How can one binder grip a surface where acidic and basic side chains sit beside tyrosine rings and a methionine? This site on the pig 14 kDa phosphohistidine phosphatase poses that problem: charged groups need partners when they lose water, while nonpolar ones need a close fit.

Target sequence: AAAADLAQIPDVDIDSDGVFKYVLIRVHAVSPPGTPAGESKEIVRGYKWAEYHADIYDKVSGEMQKKGIDCECLGGGRISHQSQDKKIHVYGYSMGYGRAQHSISTEKIKARYPDYSVTWADDGY

Starting nanobody: AVQLQASGGGFVQPGGSLRLSCAASGFTFSKSEMGWFRQAPGKEREFVSAIWARDGATYYADSVKGRFTISRDNSKNTVYLQMNSLRAEDTATYYCAAEVGSKDNTYGDSIYWGQGTQVTVSS

Predicted starting complex, target first:
Amino acid sequence: AAAADLAQIPDVDIDSDGVFKYVLIRVHAVSPPGTPAGESKEIVRGYKWAEYHADIYDKVSGEMQKKGIDCECLGGGRISHQSQDKKIHVYGYSMGYGRAQHSISTEKIKARYPDYSVTWADDGY
Amino acid sequence: AVQLQASGGGFVQPGGSLRLSCAASGFTFSKSEMGWFRQAPGKEREFVSAIWARDGATYYADSVKGRFTISRDNSKNTVYLQMNSLRAEDTATYYCAAEVGSKDNTYGDSIYWGQGTQVTVSS
Repeated sequence: AAAADLAQIPDVDIDSDGVFKYVLIRVHAVSPPGTPAGESKEIVRGYKWAEYHADIYDKVSGEMQKKGIDCECLGGGRISHQSQDKKIHVYGYSMGYGRAQHSISTEKIKARYPDYSVTWADDGY
Repeated sequence: AVQLQASGGGFVQPGGSLRLSCAASGFTFSKSEMGWFRQAPGKEREFVSAIWARDGATYYADSVKGRFTISRDNSKNTVYLQMNSLRAEDTATYYCAAEVGSKDNTYGDSIYWGQGTQVTVSS
């Protein structure tokens, strides 16, 4: 199978208001057998509709599998997105997936929302 | 009000066993991911084990894998931690934790915490 183009996958897709669960995901283009491993990147996904972190990961990984892209959940947390104040805060934990490296998530979010104040915390849950 | 009442701690010799229980009320237990954390004096609270609501999947810290077993009984709103082959490094206060499955998230602490129960492993 041909290598997938990771550039078409947005680095960040999060809801525009409220507090919601999020996961940090490594996406990896599946290489044909006998060839070098494909490229990878991290992506941030967070949605208000999710009851559990696994809901987000299952949806995203299922969509990626249809495109020939493997996924690994690198942890989770929550995002507070205050669109009227242009503030995003990344924090928290997923029982099972573990705490995402929020500093990575924050760098991705800053690139998508360059006019926002984006902060993160590793303390707390 | 949310309550998580952990019990079953005590003194035990290395190699011994204990079973912790955590009785829950004030939230929808069957929709909650339940877990155990522990904290030794002077250390940060660390993850021990979790059991998910959706499919009952279980997760363990590497340091306890193979020795501890988490389980839940939704009919009794109770989560358990069976601790076998205990070691001195397992000495800690053990906390029951709940993360309620909900689309209604609020800013701040997303995990409910119980009162701890002390586990001391010493010869």

Numbering runs sequentially along each chain, without an antibody scheme. All structures and effects are computed rather than measured, by comparing predicted interfaces. Each mutant is made from, and judged against, the baseline, meaning the best design so far.

## Mutant 1

Q: Binder N105, in CDR3, lies against target V19 and F20 and hydrogen-bonds to K21 and R78. What does N105D do?

A: It is expected to hurt. The aspartate forms a salt bridge with target R78 but gives up the other partners, which may outweigh the new charge pairing.

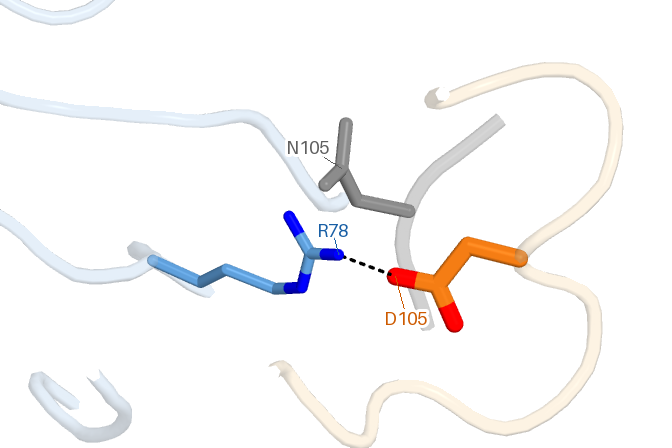
N105D near target R78, with the old binder overlaid on the new pose: old side chain gray, new orange, target residues blue. Each close-up shows one of several predicted models, with close polar atoms joined by dashes; only those that persist from model to model count as bonds in the text.

## Mutant 2

Q: CDR2's R54 touches target Y52 and A54 and forms salt bridges with D55 and D58, while CDR3's K103 touches target W49 and E51. What about R54M/K103I?

A: The pair is expected to hurt badly, and no reliable pose emerges. Removing positive charges beside an acidic surface is a plausible cause, though neither substitution is tested alone.

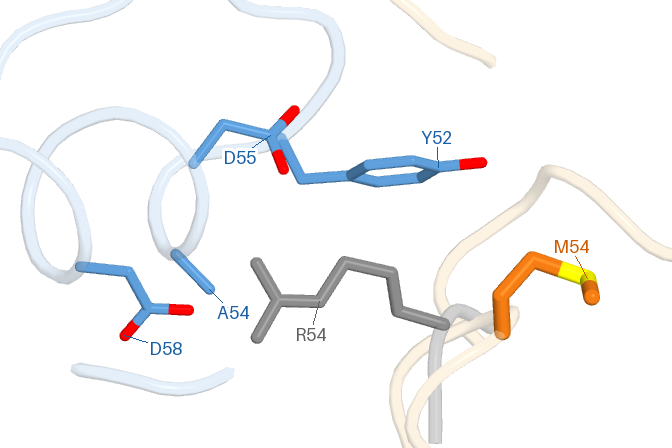
R54M with target Y52, A54, D55 and D58.

## Mutant 3

Q: CDR3's S110 hydrogen-bonds to target R78 and the backbone of Y125. How does S110N fare?

A: This is expected to hurt. Asparagine only grazes target K21 and R78, and framework F37 loses target Y93 and Y125. The larger side chain may not fit where serine does.

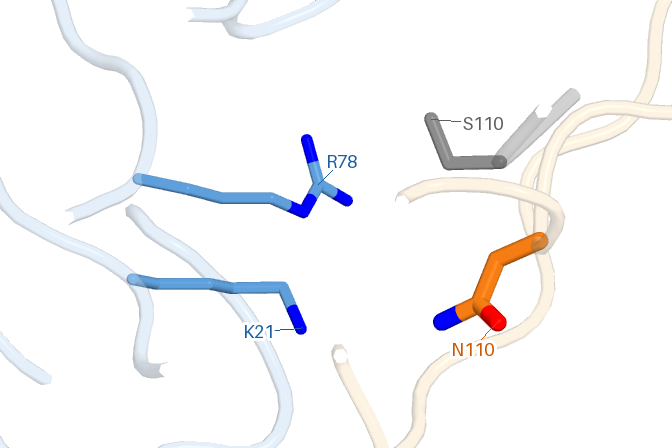
S110N near target K21 and R78, with the old binder overlaid.

## Mutant 4

Q: Binder N105 and S110 both hydrogen-bond to target R78. What happens with N105D/S110D?

A: Together they are expected to hurt greatly, and the binder's placement becomes uncertain. CDR3 already carries several acids, so more may repel one another despite the nearby arginine.

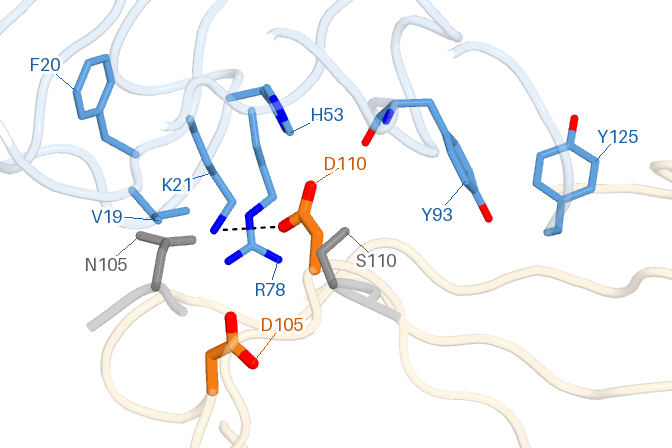
N105D/S110D amid target residues including K21, R78 and Y125.

## Mutant 5

Q: The backbone of CDR1's K31 hydrogen-bonds to target Y52, and CDR3's I111 rests on target Y125. What does K31R/I111F do?

A: It is expected to help, and becomes the baseline. R31 keeps the backbone bond and adds a salt bridge to target E51, while F111 spans target Y93, M95 and Y125. Either gain could offset the polar contacts lost by binder E99 and S102.

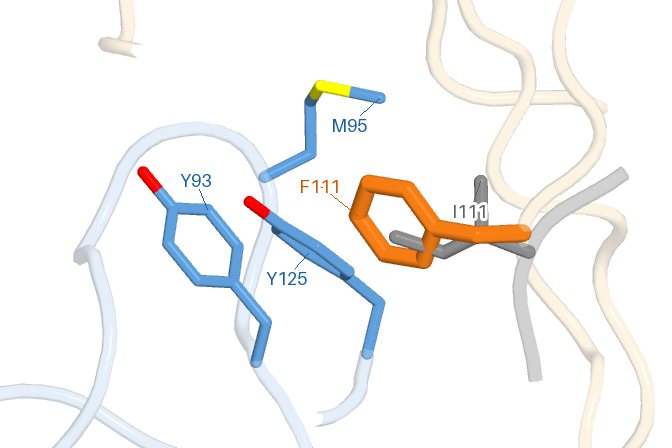
I111F with target Y93, M95 and Y125.

## Mutant 6

Q: Binder R31 pairs with target E51, binder E33 touches target Y52 and M95, and CDR3's D104 brushes target V19 and K48. What about R31M/E33V/D104Y?

A: The trio is expected to hurt severely. No dependable pose is available to explain why, although methionine cannot keep the arginine's salt bridge.

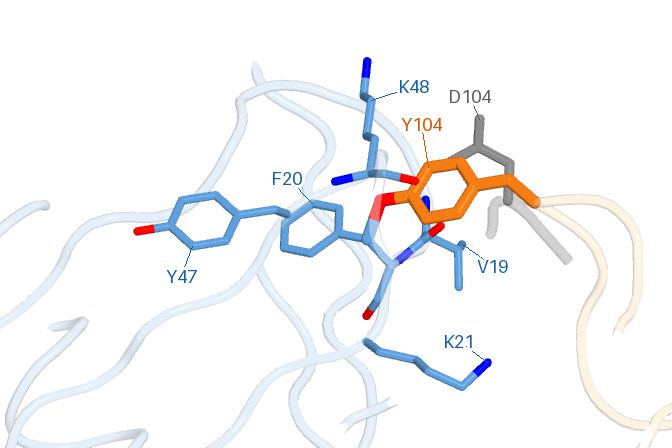
D104Y near target V19, F20, K21, Y47 and K48.

## Mutant 7

Q: CDR2's A50 and Y59 touch target M95 and G96 respectively, and binder K103 meets target W49 and E51. How does A50N/Y59T/K103H compare?

A: It is expected to hurt a great deal. N50 hydrogen-bonds to the target's M95 backbone and H103 to target E51, but T59 has no lasting contact, and binder W52 loses its bond to that same backbone. The new bonds apparently fail to repay a disturbed CDR2 fit.

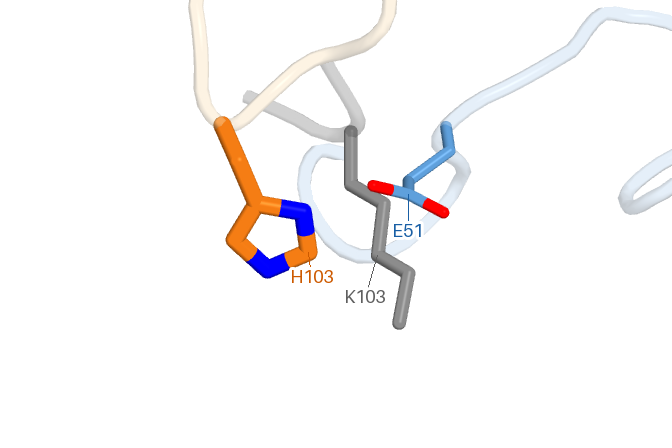
K103H beside target E51, with the old binder overlaid.

## Mutant 8

Q: CDR1's E33 lies against target Y52 and M95, and CDR3's G101 skims target K21. What does E33D/G101S do?

A: Little change is expected, so the baseline stands. Both positions keep their neighbours, and gains and losses elsewhere seem to cancel.

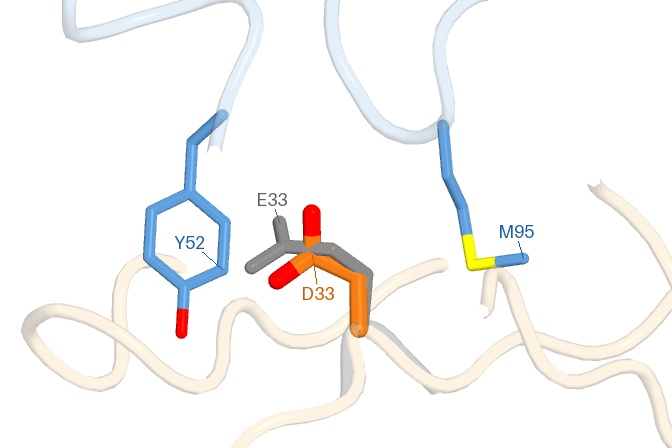
E33D with target Y52 and M95.

## Mutant 9

Q: CDR3's D109 has no consistent target partner. What follows from D109E?

A: It is expected neither to help nor to hurt, and is not kept. Glutamate preserves the charge and also finds no partner, which probably explains the tie.

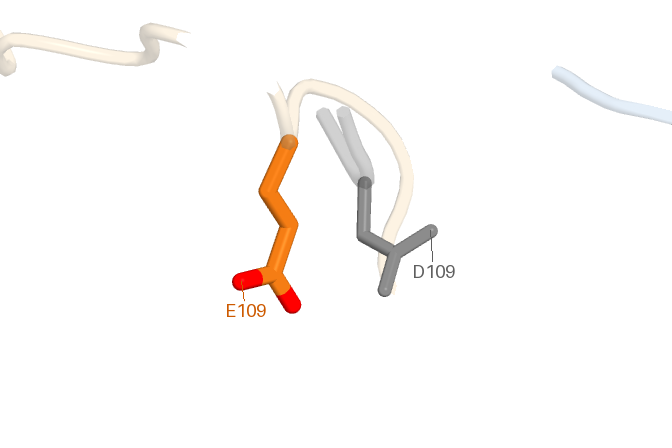
D109E, with no target residue close enough to draw.

## Mutant 10

Q: Binder G101 skims target K21, while binder Y107 and D109 hold no regular contact in this baseline. What about G101S/Y107S/D109E?

A: The combination is expected to help slightly, and all three carry forward. S101 now hydrogen-bonds to target E51. That may contribute, but the same serine makes no such bond in mutant 8, and Y107S is never tested alone.

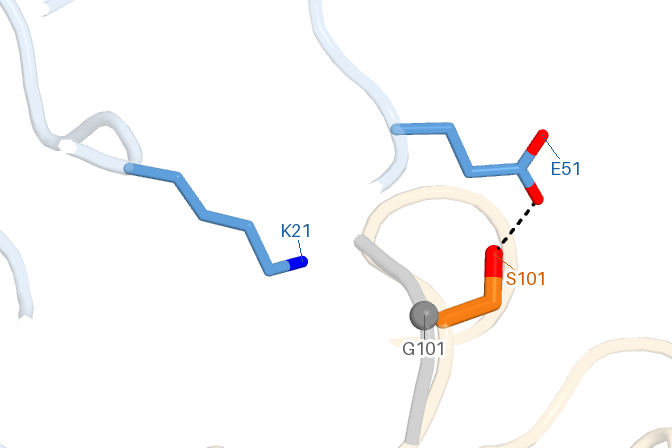
G101S with target K21 and E51.

## Mutant 11

Q: CDR3's A98 lightly meets target M95, and binder F111 covers target Y93, M95 and Y125. How does A98F/F111Y fare?

A: These substitutions are expected to hurt considerably. F98 gains no real contact. Y111 bonds to the target's M95 backbone but leaves Y125, while binder W52 and E99 lose their bonds to that backbone. Added bulk or the new hydroxyl may disrupt this cluster.

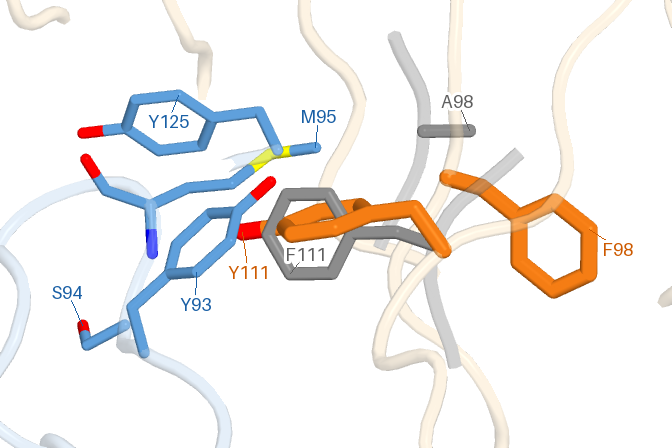
A98F/F111Y with target Y93, S94, M95 and Y125.

## Mutant 12

Q: Binder W52 covers target A54, G96 and Y97 and, like binder E99, bonds to the target's M95 backbone. Binder R54 pairs with target D55 and D58. What does W52L/R54N/E99F do?

A: It is expected to hurt sharply, leaving no trustworthy pose. The new side chains probably cannot replace so much packing and charge pairing, but their separate costs are unknown.

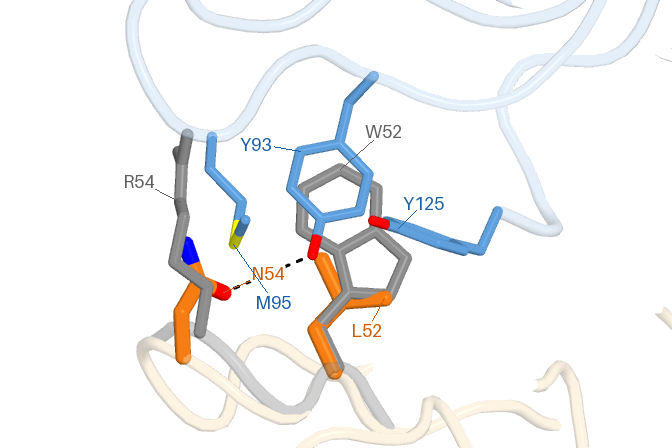
W52L/R54N with target Y93, M95 and Y125, with the old binder overlaid.

## Mutant 13

Q: Binder R54 bridges target D55 and D58, while binder S110 now only brushes target R78 and Y125. What about R54N/S110N?

A: This pairing is expected to hurt. N110 rests against target R78, but N54 retains only target Y52. The missing salt bridges are a likely cost, and mutant 3 suggests S110N may add to it.

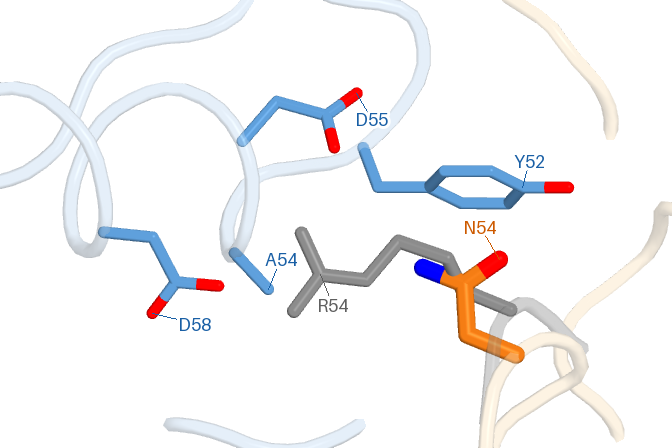
R54N with target Y52, A54, D55 and D58.

## Mutant 14

Q: Binder E33 still touches target Y52 and M95. What does E33D do by itself on this baseline?

A: Here it is expected to help, and it is kept. Aspartate touches the same residues, so the contacts do not explain the gain. Given the tie in mutant 8, the shorter acid's value may depend on the accompanying CDR3 sequence.

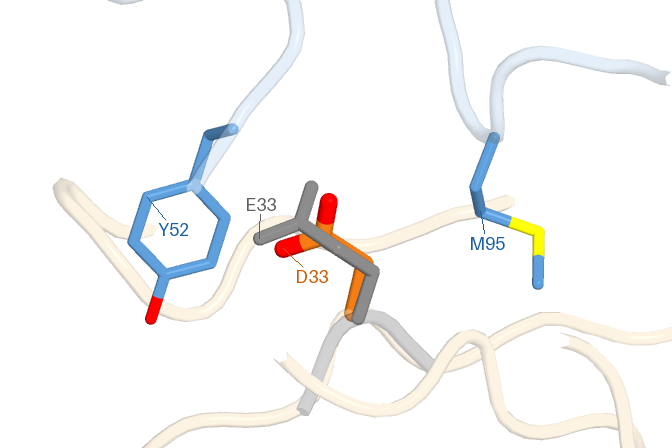
E33D beside target Y52 and M95.

## Mutant 15

Q: Binder R54 contacts target Y52, A54, D55 and D58. How does R54H compare?

A: Histidine is expected to hurt. It keeps target Y52 but neither salt bridge, probably because it is shorter than arginine and mostly uncharged.

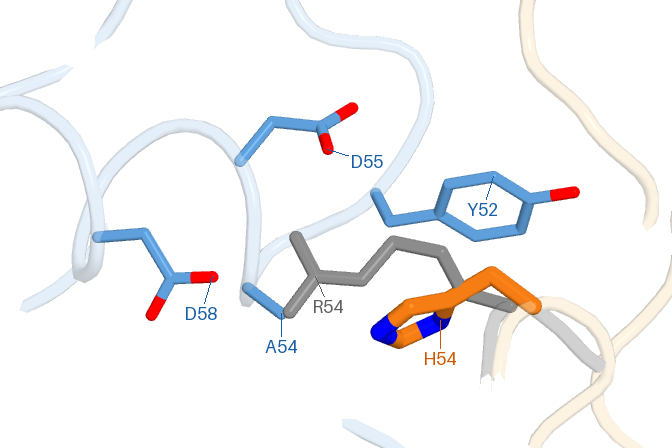
R54H with target Y52, A54, D55 and D58.

## What the predictions favor

The best design is mutant 14, which carries K31R/E33D/G101S/Y107S/D109E/I111F and has a far better predicted interface than the start.

Its sequence: AVQLQASGGGFVQPGGSLRLSCAASGFTFSRSDMGWFRQAPGKEREFVSAIWARDGATYYADSVKGRFTISRDNSKNTVYLQMNSLRAEDTATYYCAAEVSSKDNTSGESFYWGQGTQVTVSS

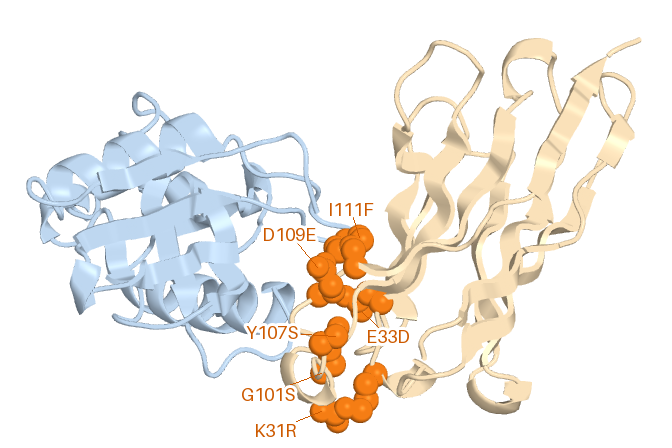
The whole complex, with the target pale blue, the binder pale orange and side chains that differ from the start as orange spheres.

Along the target's acidic stretch, the predictions favor long, positive side chains. The clearest case is binder R54, facing target D55 and D58. Binder R31 and S101 engage target E51, though each arrives with other substitutions.

Around target M95 and its neighbouring tyrosines, they favor aromatic packing from binder W52 and F111, supported by Y59 and framework F37 and W113. Binder W52 and E99 also hydrogen-bond to the target backbone there. At binder position 33, aspartate is preferred to glutamate in the final context. Near target R78, the small, neutral, polar N105 and S110 of the binder fare better than the replacements tried.

The predictions argue against removing the arginine at binder position 54, adding acids at 105 and 110, or enlarging 98 and 111 together. A new hydrogen bond or salt bridge is not enough to favor a design when existing contacts are displaced to make it.